# Substitutions in a minibinder against a DUF3168 protein

The site on this DUF3168 domain-containing protein, from unclassified Autographiviridae, poses a mixed chemical problem. Arginine and lysine side chains lie close to an aspartate, beside a surface of tyrosines and aliphatic residues, so a binder must accommodate both charge and nonpolar area.

Target sequence: MARDVSNFIRISIPVSVLRTEPVHEAVKTLTAAAGGGTSWSADGAWFDSEDNLHSESVRVFVWNFHTDDYGKVDAAARQLVERLFEAGEKAVLKERNYDLGIAERARTVPGYAARMLFAPTKH

Starting 75-residue minibinder: NEESPITEEDVEEKIDMLAIVAPDASQEEKEQVARAFLGKISGVKDPAKRWAITLAFLKEVAKNPDQIMKLLGLQ

Here is the predicted structure of the unmutated complex.
Amino acid sequence: MARDVSNFIRISIPVSVLRTEPVHEAVKTLTAAAGGGTSWSADGAWFDSEDNLHSESVRVFVWNFHTDDYGKVDAAARQLVERLFEAGEKAVLKERNYDLGIAERARTVPGYAARMLFAPTKH
Amino acid sequence: NEESPITEEDVEEKIDMLAIVAPDASQEEKEQVARAFLGKISGVKDPAKRWAITLAFLKEVAKNPDQIMKLLGLQ
Repeated sequence: MARDVSNFIRISIPVSVLRTEPVHEAVKTLTAAAGGGTSWSADGAWFDSEDNLHSESVRVFVWNFHTDDYGKVDAAARQLVERLFEAGEKAVLKERNYDLGIAERARTVPGYAARMLFAPTKH
Repeated sequence: NEESPITEEDVEEKIDMLAIVAPDASQEEKEQVARAFLGKISGVKDPAKRWAITLAFLKEVAKNPDQIMKLLGLQ
């Protein structure tokens, strides 16, 4: 009964951006591609260059999925990141874990990575 | 772009996958292999087919991880 879904992608989305139709639809598409997802509420806090405290309500999404589904999940995740940039996000933290199921090699290298993706610069 | 351009995100992801199956390969070798592989599959638009080809390639790399340049004729 258990299915190996140790691959995952995790993306944090500001609540205000999540409510926009393009981002909301991209989240639904990614959730469908992965066969489900979980999410929780969180807050980020940071100081800007003028020592003003900022905080931001986010929803953290994680999608666990089987290796066979990687292609469609990856495509949907890239679309979500594009929609986030189009909605005005300057940077997106994308965390991922790969479990490729390749038995010819003992696993000694972590499959986890966290990447900060930056919106394209016009000029 | 009629042909999907190779993005740096694509390259970094393939480098990360190559690091799993060929952990002793140099960063330069992994980047060269990643770019060459992405170029060879640039015409495959279907994500499921692209992934199937990618997984098959990574399995071949895992069999001979010391010779990853040869798999794509780069050496």

All structures and binding effects described here are computed predictions, not experimental measurements.

Initially, acidic residues on binder helix 1 face target Arg78, Lys94, Arg96 and Arg115. Binder Met17 and Ile20, together with helix 3, cover target Tyr70, Tyr98, Leu100 and Ile102. Each mutant carries binder substitutions and is compared with the current lead, beginning with the starting design.

## E12M, P23S and L58D

With E12M, P23S and L58D, predicted binding is reduced. In the current lead, binder Glu12 forms a salt bridge with target Arg115, Pro23 rests on target Val109, and Leu58 grazes target Leu100 and Ile102. The mutant cannot be placed reliably, so the lost charge and a carboxylate near nonpolar residues are only possible causes.

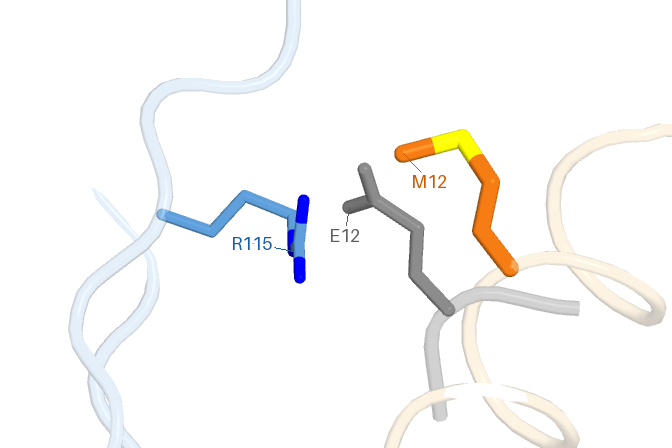
E12M near target Arg115, with the old side chain in gray, the new one in orange and the target in blue. Only one of the repeated predictions is pictured each time, with dashes for its possible hydrogen bonds; only those that persist from model to model count as bonds in the text.

## E9Y, D10R and P23K

The combination E9Y, D10R and P23K is computed to be unfavorable. It removes the binder's Glu9 and Asp10, which pair with target Arg78, the former also with target Lys94. No dependable complex emerges, but an arginine at binder position 10 could be repelled by this basic patch.

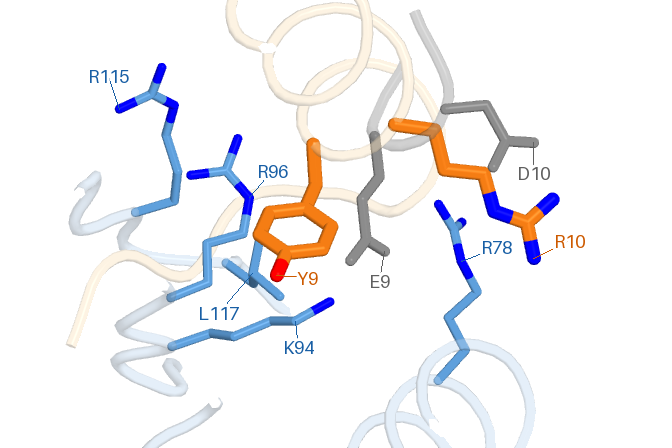
E9Y and D10R laid onto the earlier pose, with target Arg78, Lys94, Arg96, Arg115 and Leu117.

## E13D and K14L

For E13D with K14L, predicted binding is improved, and this mutant becomes the current lead. Binder Asp13 keeps the salt bridge to target Arg78, loses that to Lys94, and hydrogen bonds to target Tyr98 instead of Tyr70. Binder Leu14 makes no lasting contact, but replaces a positive charge near target Arg78. Relieved repulsion and the shorter acid may both contribute.

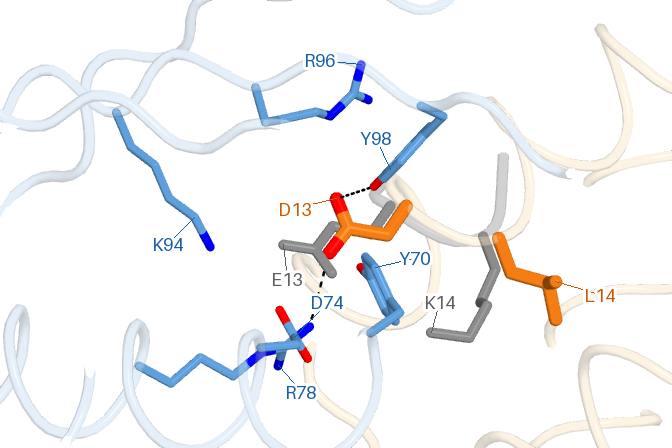
E13D and K14L with target Tyr70, Asp74, Arg78, Lys94, Arg96 and Tyr98.

## E8K and I20T

Together, E8K and I20T are computed to be strongly favorable, and both are carried forward. Binder position 8 has no stable target contact before or after. Where Ile20 offers only packing against target Tyr98 and Leu100, Thr20 hydrogen bonds to the tyrosine while still touching the leucine.

Binder Asp16 and Met17 gain backbone hydrogen bonds to target Tyr98 as binder Asp13 gives up its bond there, and binder Leu58 settles against target Leu100. A smaller, partly polar side chain plausibly seats the tyrosine better along helix 1, although I20T is not tested alone.

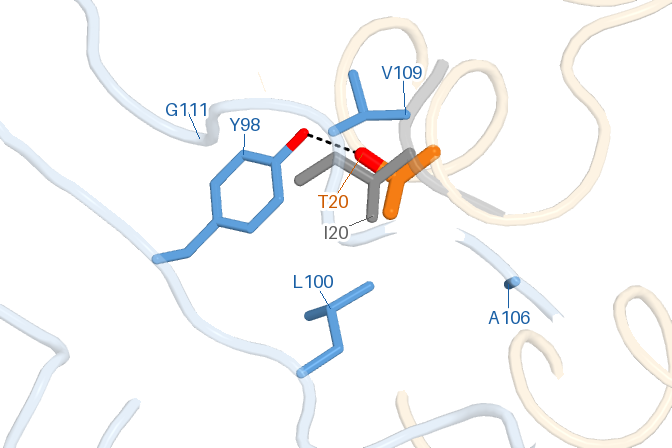
I20T with target Tyr98, Leu100, Ala106, Val109 and Gly111.

## E9Q and L58K

E9Q with L58K greatly reduces predicted binding. In the current lead, binder Glu9 pairs with target Lys94, and Leu58 lies against target Leu100. The mutant has no well-defined bound position, but neutralizing the acid and bringing a charge to a nonpolar contact could each be costly.

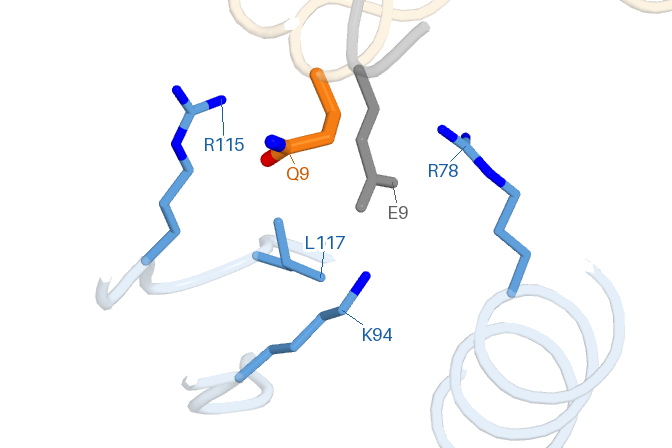
E9Q with target Arg78, Lys94, Arg115 and Leu117.

## E9Q, E12L and D16E

The mutant carrying E9Q, E12L and D16E is computed to be strongly unfavorable. Binder Gln9 and Leu12 lose the salt bridges to target Lys94 and Arg115, respectively. Binder Glu16 still pairs with target Arg96 and Arg115 but no longer engages Tyr98. Weaker charge complementarity and a looser fit at the tyrosine are both likely factors.

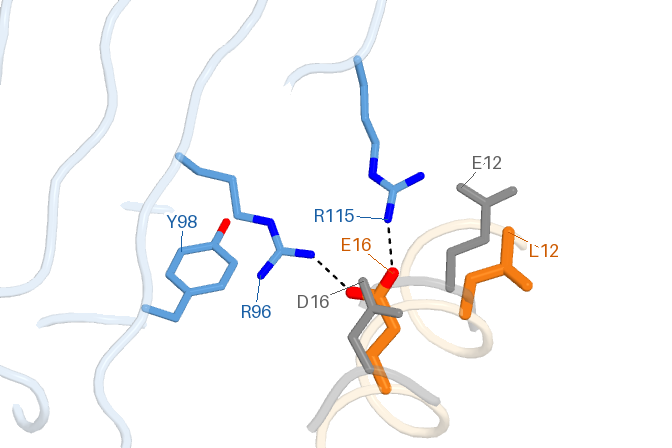
D16E and E12L with target Arg96, Tyr98 and Arg115.

## D13E and L58F

With D13E and L58F, predicted binding is sharply reduced. Binder Glu13 hydrogen bonds to target Tyr70 and Tyr98, but loses the salt bridges to Arg78 and Arg115. Binder Phe58 only brushes target Leu100 and Ile102, while binder Thr20 loses its hydrogen bond and its packing on that leucine. The larger side chains may displace their neighbors.

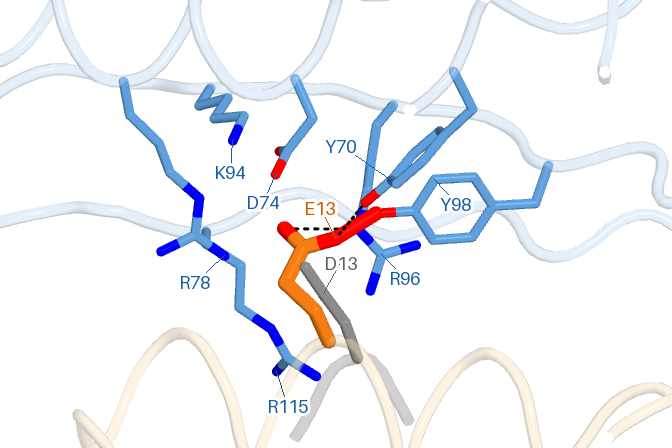
D13E with target Tyr70, Asp74, Arg78, Arg96, Tyr98 and Arg115.

## D10N, E12S and L55F

D10N, E12S and L55F are jointly computed to be highly unfavorable. Binder Asn10 and Ser12 make hydrogen bonds to target Arg78 and Arg115 in place of salt bridges. Binder Phe55 packs more closely than leucine against target Thr67, Leu100 and Ile102, but binder Thr20 and Leu58 lose contacts. The added packing apparently cannot offset these losses.

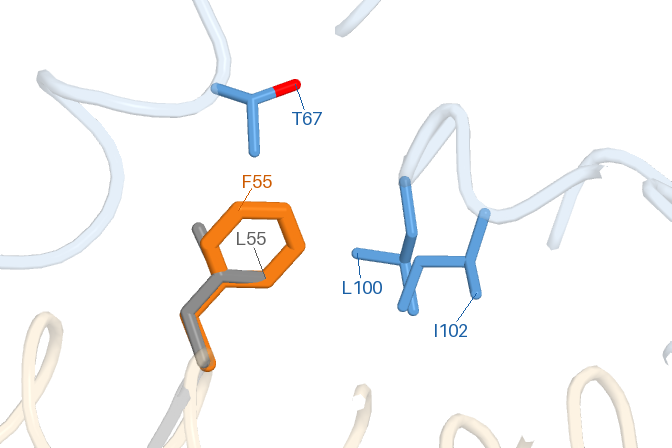
L55F with target Thr67, Leu100 and Ile102.

## D13E and T20I

Restoring the starting residues through D13E and T20I greatly reduces predicted binding. Binder Glu13 exchanges target Arg115 for Lys94 as a partner. Binder Ile20 contacts target Tyr98, Leu100 and Gly111, but the hydrogen bonds to that tyrosine from binder positions 16, 17 and 20 disappear. This suggests that the polar network matters more than extra nonpolar surface.

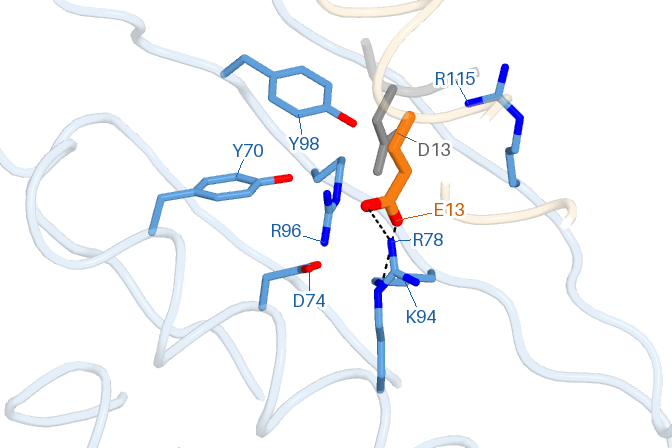
D13E with target Asp74, Arg78, Lys94, Arg96, Tyr98 and Arg115.

## S4I, F37H and L72A

S4I, F37H and L72A are computed to be favorable as a set, and they join the current lead. They lie in a binder loop, helix 2 and helix 4, respectively. None holds a persistent target contact before or after, so the contacts do not explain the gain.

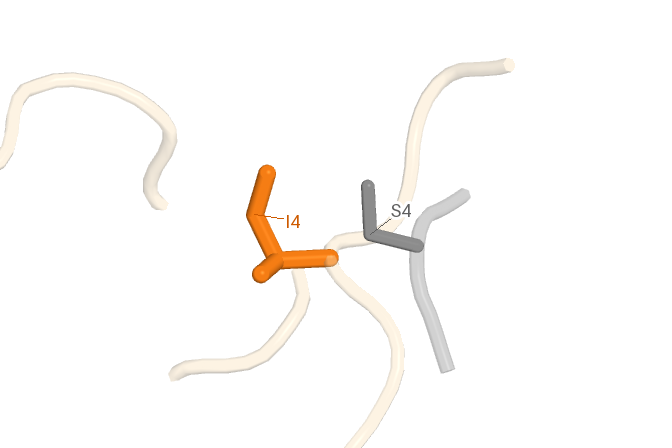
S4I, with no target residue close enough to be drawn.

## M17W and T20V

For M17W with T20V, predicted binding is much reduced. Binder Trp17 retains the methionine's packing partners and adds target Thr67 and Asp99, while binder Val20 gains a backbone hydrogen bond with target Val109. Neither position now hydrogen bonds to target Tyr98, and binder Glu9 and Asp13 lose salt bridges. The bulky indole or the missing hydroxyl may unsettle helix 1.

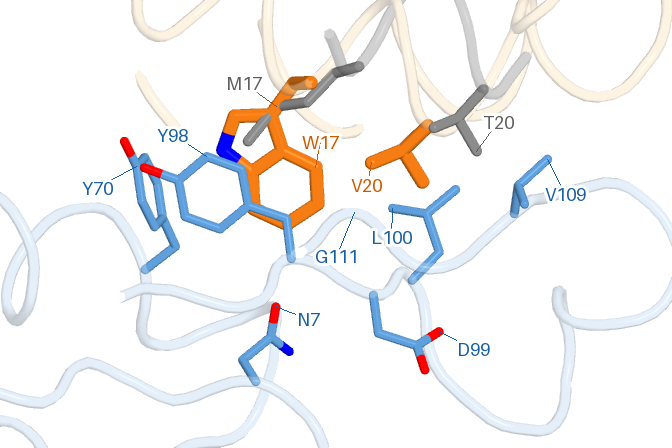
M17W and T20V with target Tyr70, Tyr98, Asp99, Leu100 and Val109.

## L55F, A62L and K63D

In helix 3, L55F, A62L and K63D are computed to be strongly unfavorable. Binder Phe55 and Leu62 both reach target Ile102. However, position 62 loses its backbone hydrogen bond to target Arg105, position 63 loses its glancing contact there, and binder Leu58 leaves target Leu100. Extra bulk may keep this helix from lying close.

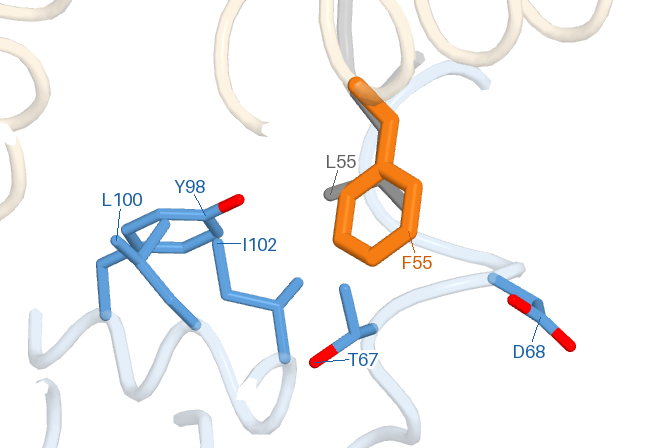
L55F with target Thr67, Asp68, Tyr98, Leu100 and Ile102.

## D10E and K59D

D10E with K59D sharply reduces predicted binding. Binder Glu10 touches target Arg78 without the former salt bridge. Binder Asp59 trades the lysine's packing on target Ile102 for hydrogen bonds to the backbone of target Glu104 and Arg105, and sits near the glutamate's negative charge. The binder shifts, perhaps partly through this repulsion, and its Asp16 disengages from target Tyr98.

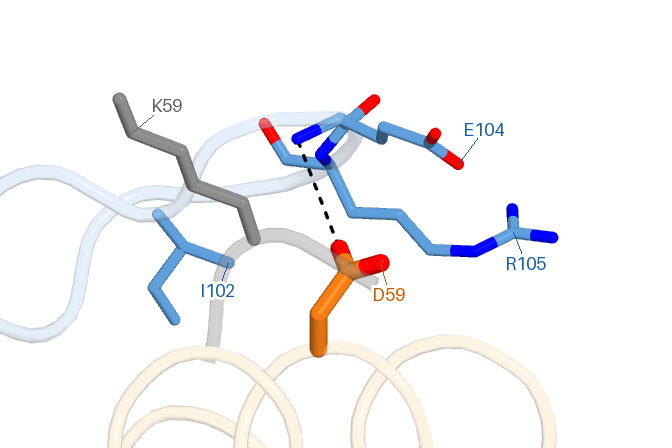
K59D with target Ile102, Glu104 and Arg105.

## E9P, E12K and T20V

The E9P, E12K and T20V mutant is computed to be highly unfavorable. It removes acids that pair with target Arg78, Lys94 and Arg115, along with the hydroxyl that bonds to target Tyr98. Proline may also distort helix 1, and lysine may repel the arginines, but the modelled complex is too uncertain to show either effect.

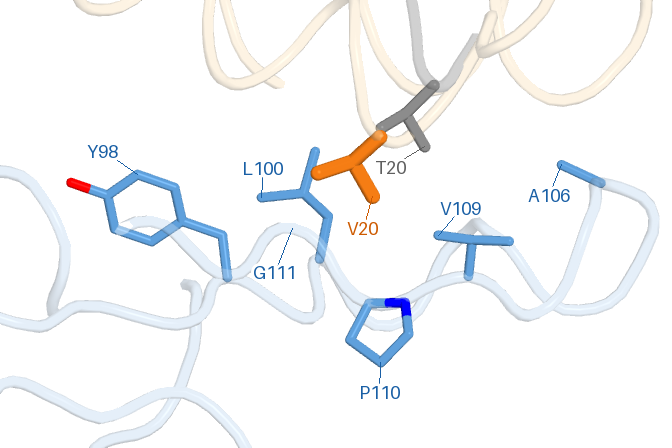
T20V with target Tyr98, Leu100, Ala106, Val109, Pro110 and Gly111.

## D16F and T20I

With D16F and T20I, predicted binding is greatly reduced. Binder Phe16 lies against target Tyr98, Gly111 and Ala113 but cannot keep the salt bridges to Arg96 and Arg115. Binder Ile20 retains only target Leu100, and the hydrogen bonds from binder positions 16, 17 and 20 to target Tyr98 are lost. Nonpolar contact appears to be a poor replacement here.

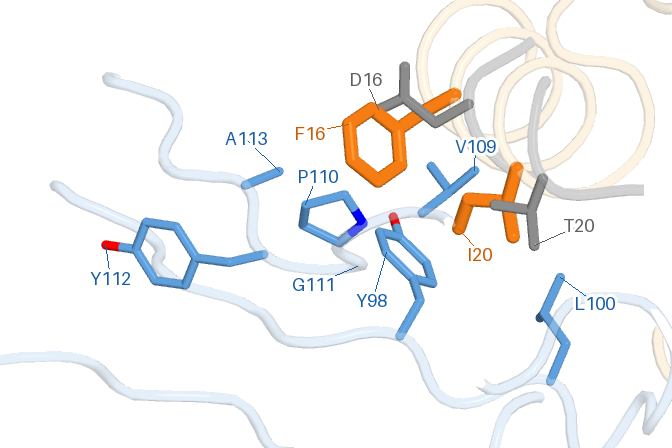
D16F and T20I with target Tyr98, Leu100, Gly111 and Ala113.

## D10E and P23A

The pair D10E and P23A is computed to be strongly unfavorable. Binder Glu10 scarcely meets target Arg78, where aspartate forms a salt bridge, and position 23 stays free of stable contacts. Binder Thr7 loses its hydrogen bond to target Arg78, and binder Asp16 releases target Tyr98. Both D10E mutants share these losses, suggesting that side-chain length matters even when charge is conserved.

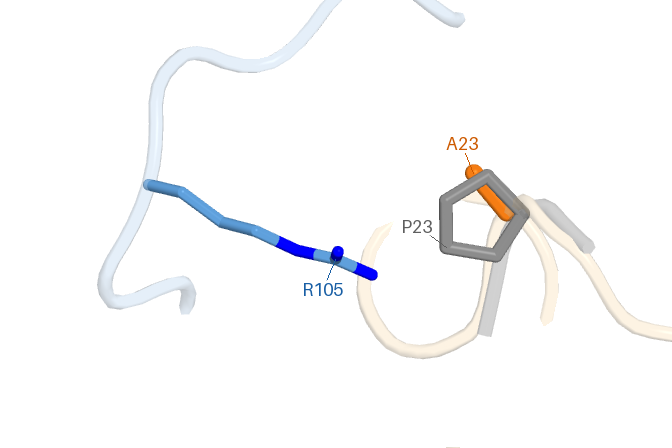
P23A with target Arg105.

## The resulting design and what the predictions favor

The best design carries S4I, E8K, E13D, K14L, I20T, F37H and L72A. Its predicted binding is greatly improved over the start, and its interface is modelled with confidence.

Final sequence: NEEIPITKEDVEDLIDMLATVAPDASQEEKEQVARAHLGKISGVKDPAKRWAITLAFLKEVAKNPDQIMKLAGLQ

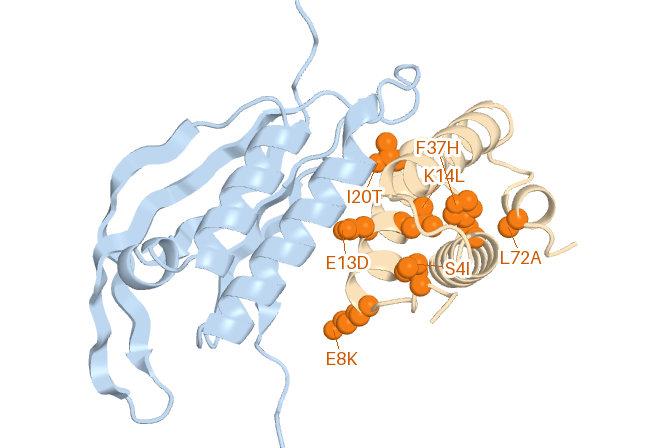
The final complex, with the target in pale blue, the binder in pale orange and side chains that differ from the start as orange spheres.

Because every mutant combines substitutions, preferences at single positions are inferences. The predictions favor an acidic face on binder helix 1, with glutamate at positions 9 and 12 and the shorter aspartate at 10, 13 and 16. These meet target Arg78, Lys94, Arg96 and Arg115, with an uncharged residue nearby at binder position 14. Target Tyr98 appears best served by a small hydroxyl-bearing side chain, binder Thr20, supported by backbone hydrogen bonds from Asp16 and the flexible, nonpolar Met17.

On binder helix 3, Pro47 and Trp51, neither of them varied, pack against the target helix that carries Tyr70 and Ala75. Binder Leu55, Leu58 and Lys59 cover target Thr67, Leu100 and Ile102, and the small binder Ala62 hydrogen bonds through its backbone to target Arg105. The predictions disfavor neutralizing or reversing the helix 1 acids, lengthening the aspartates, removing the hydroxyl at position 20, placing a charge at 58 or an acid at 59, and adding bulk at 17, 55, 58 or 62.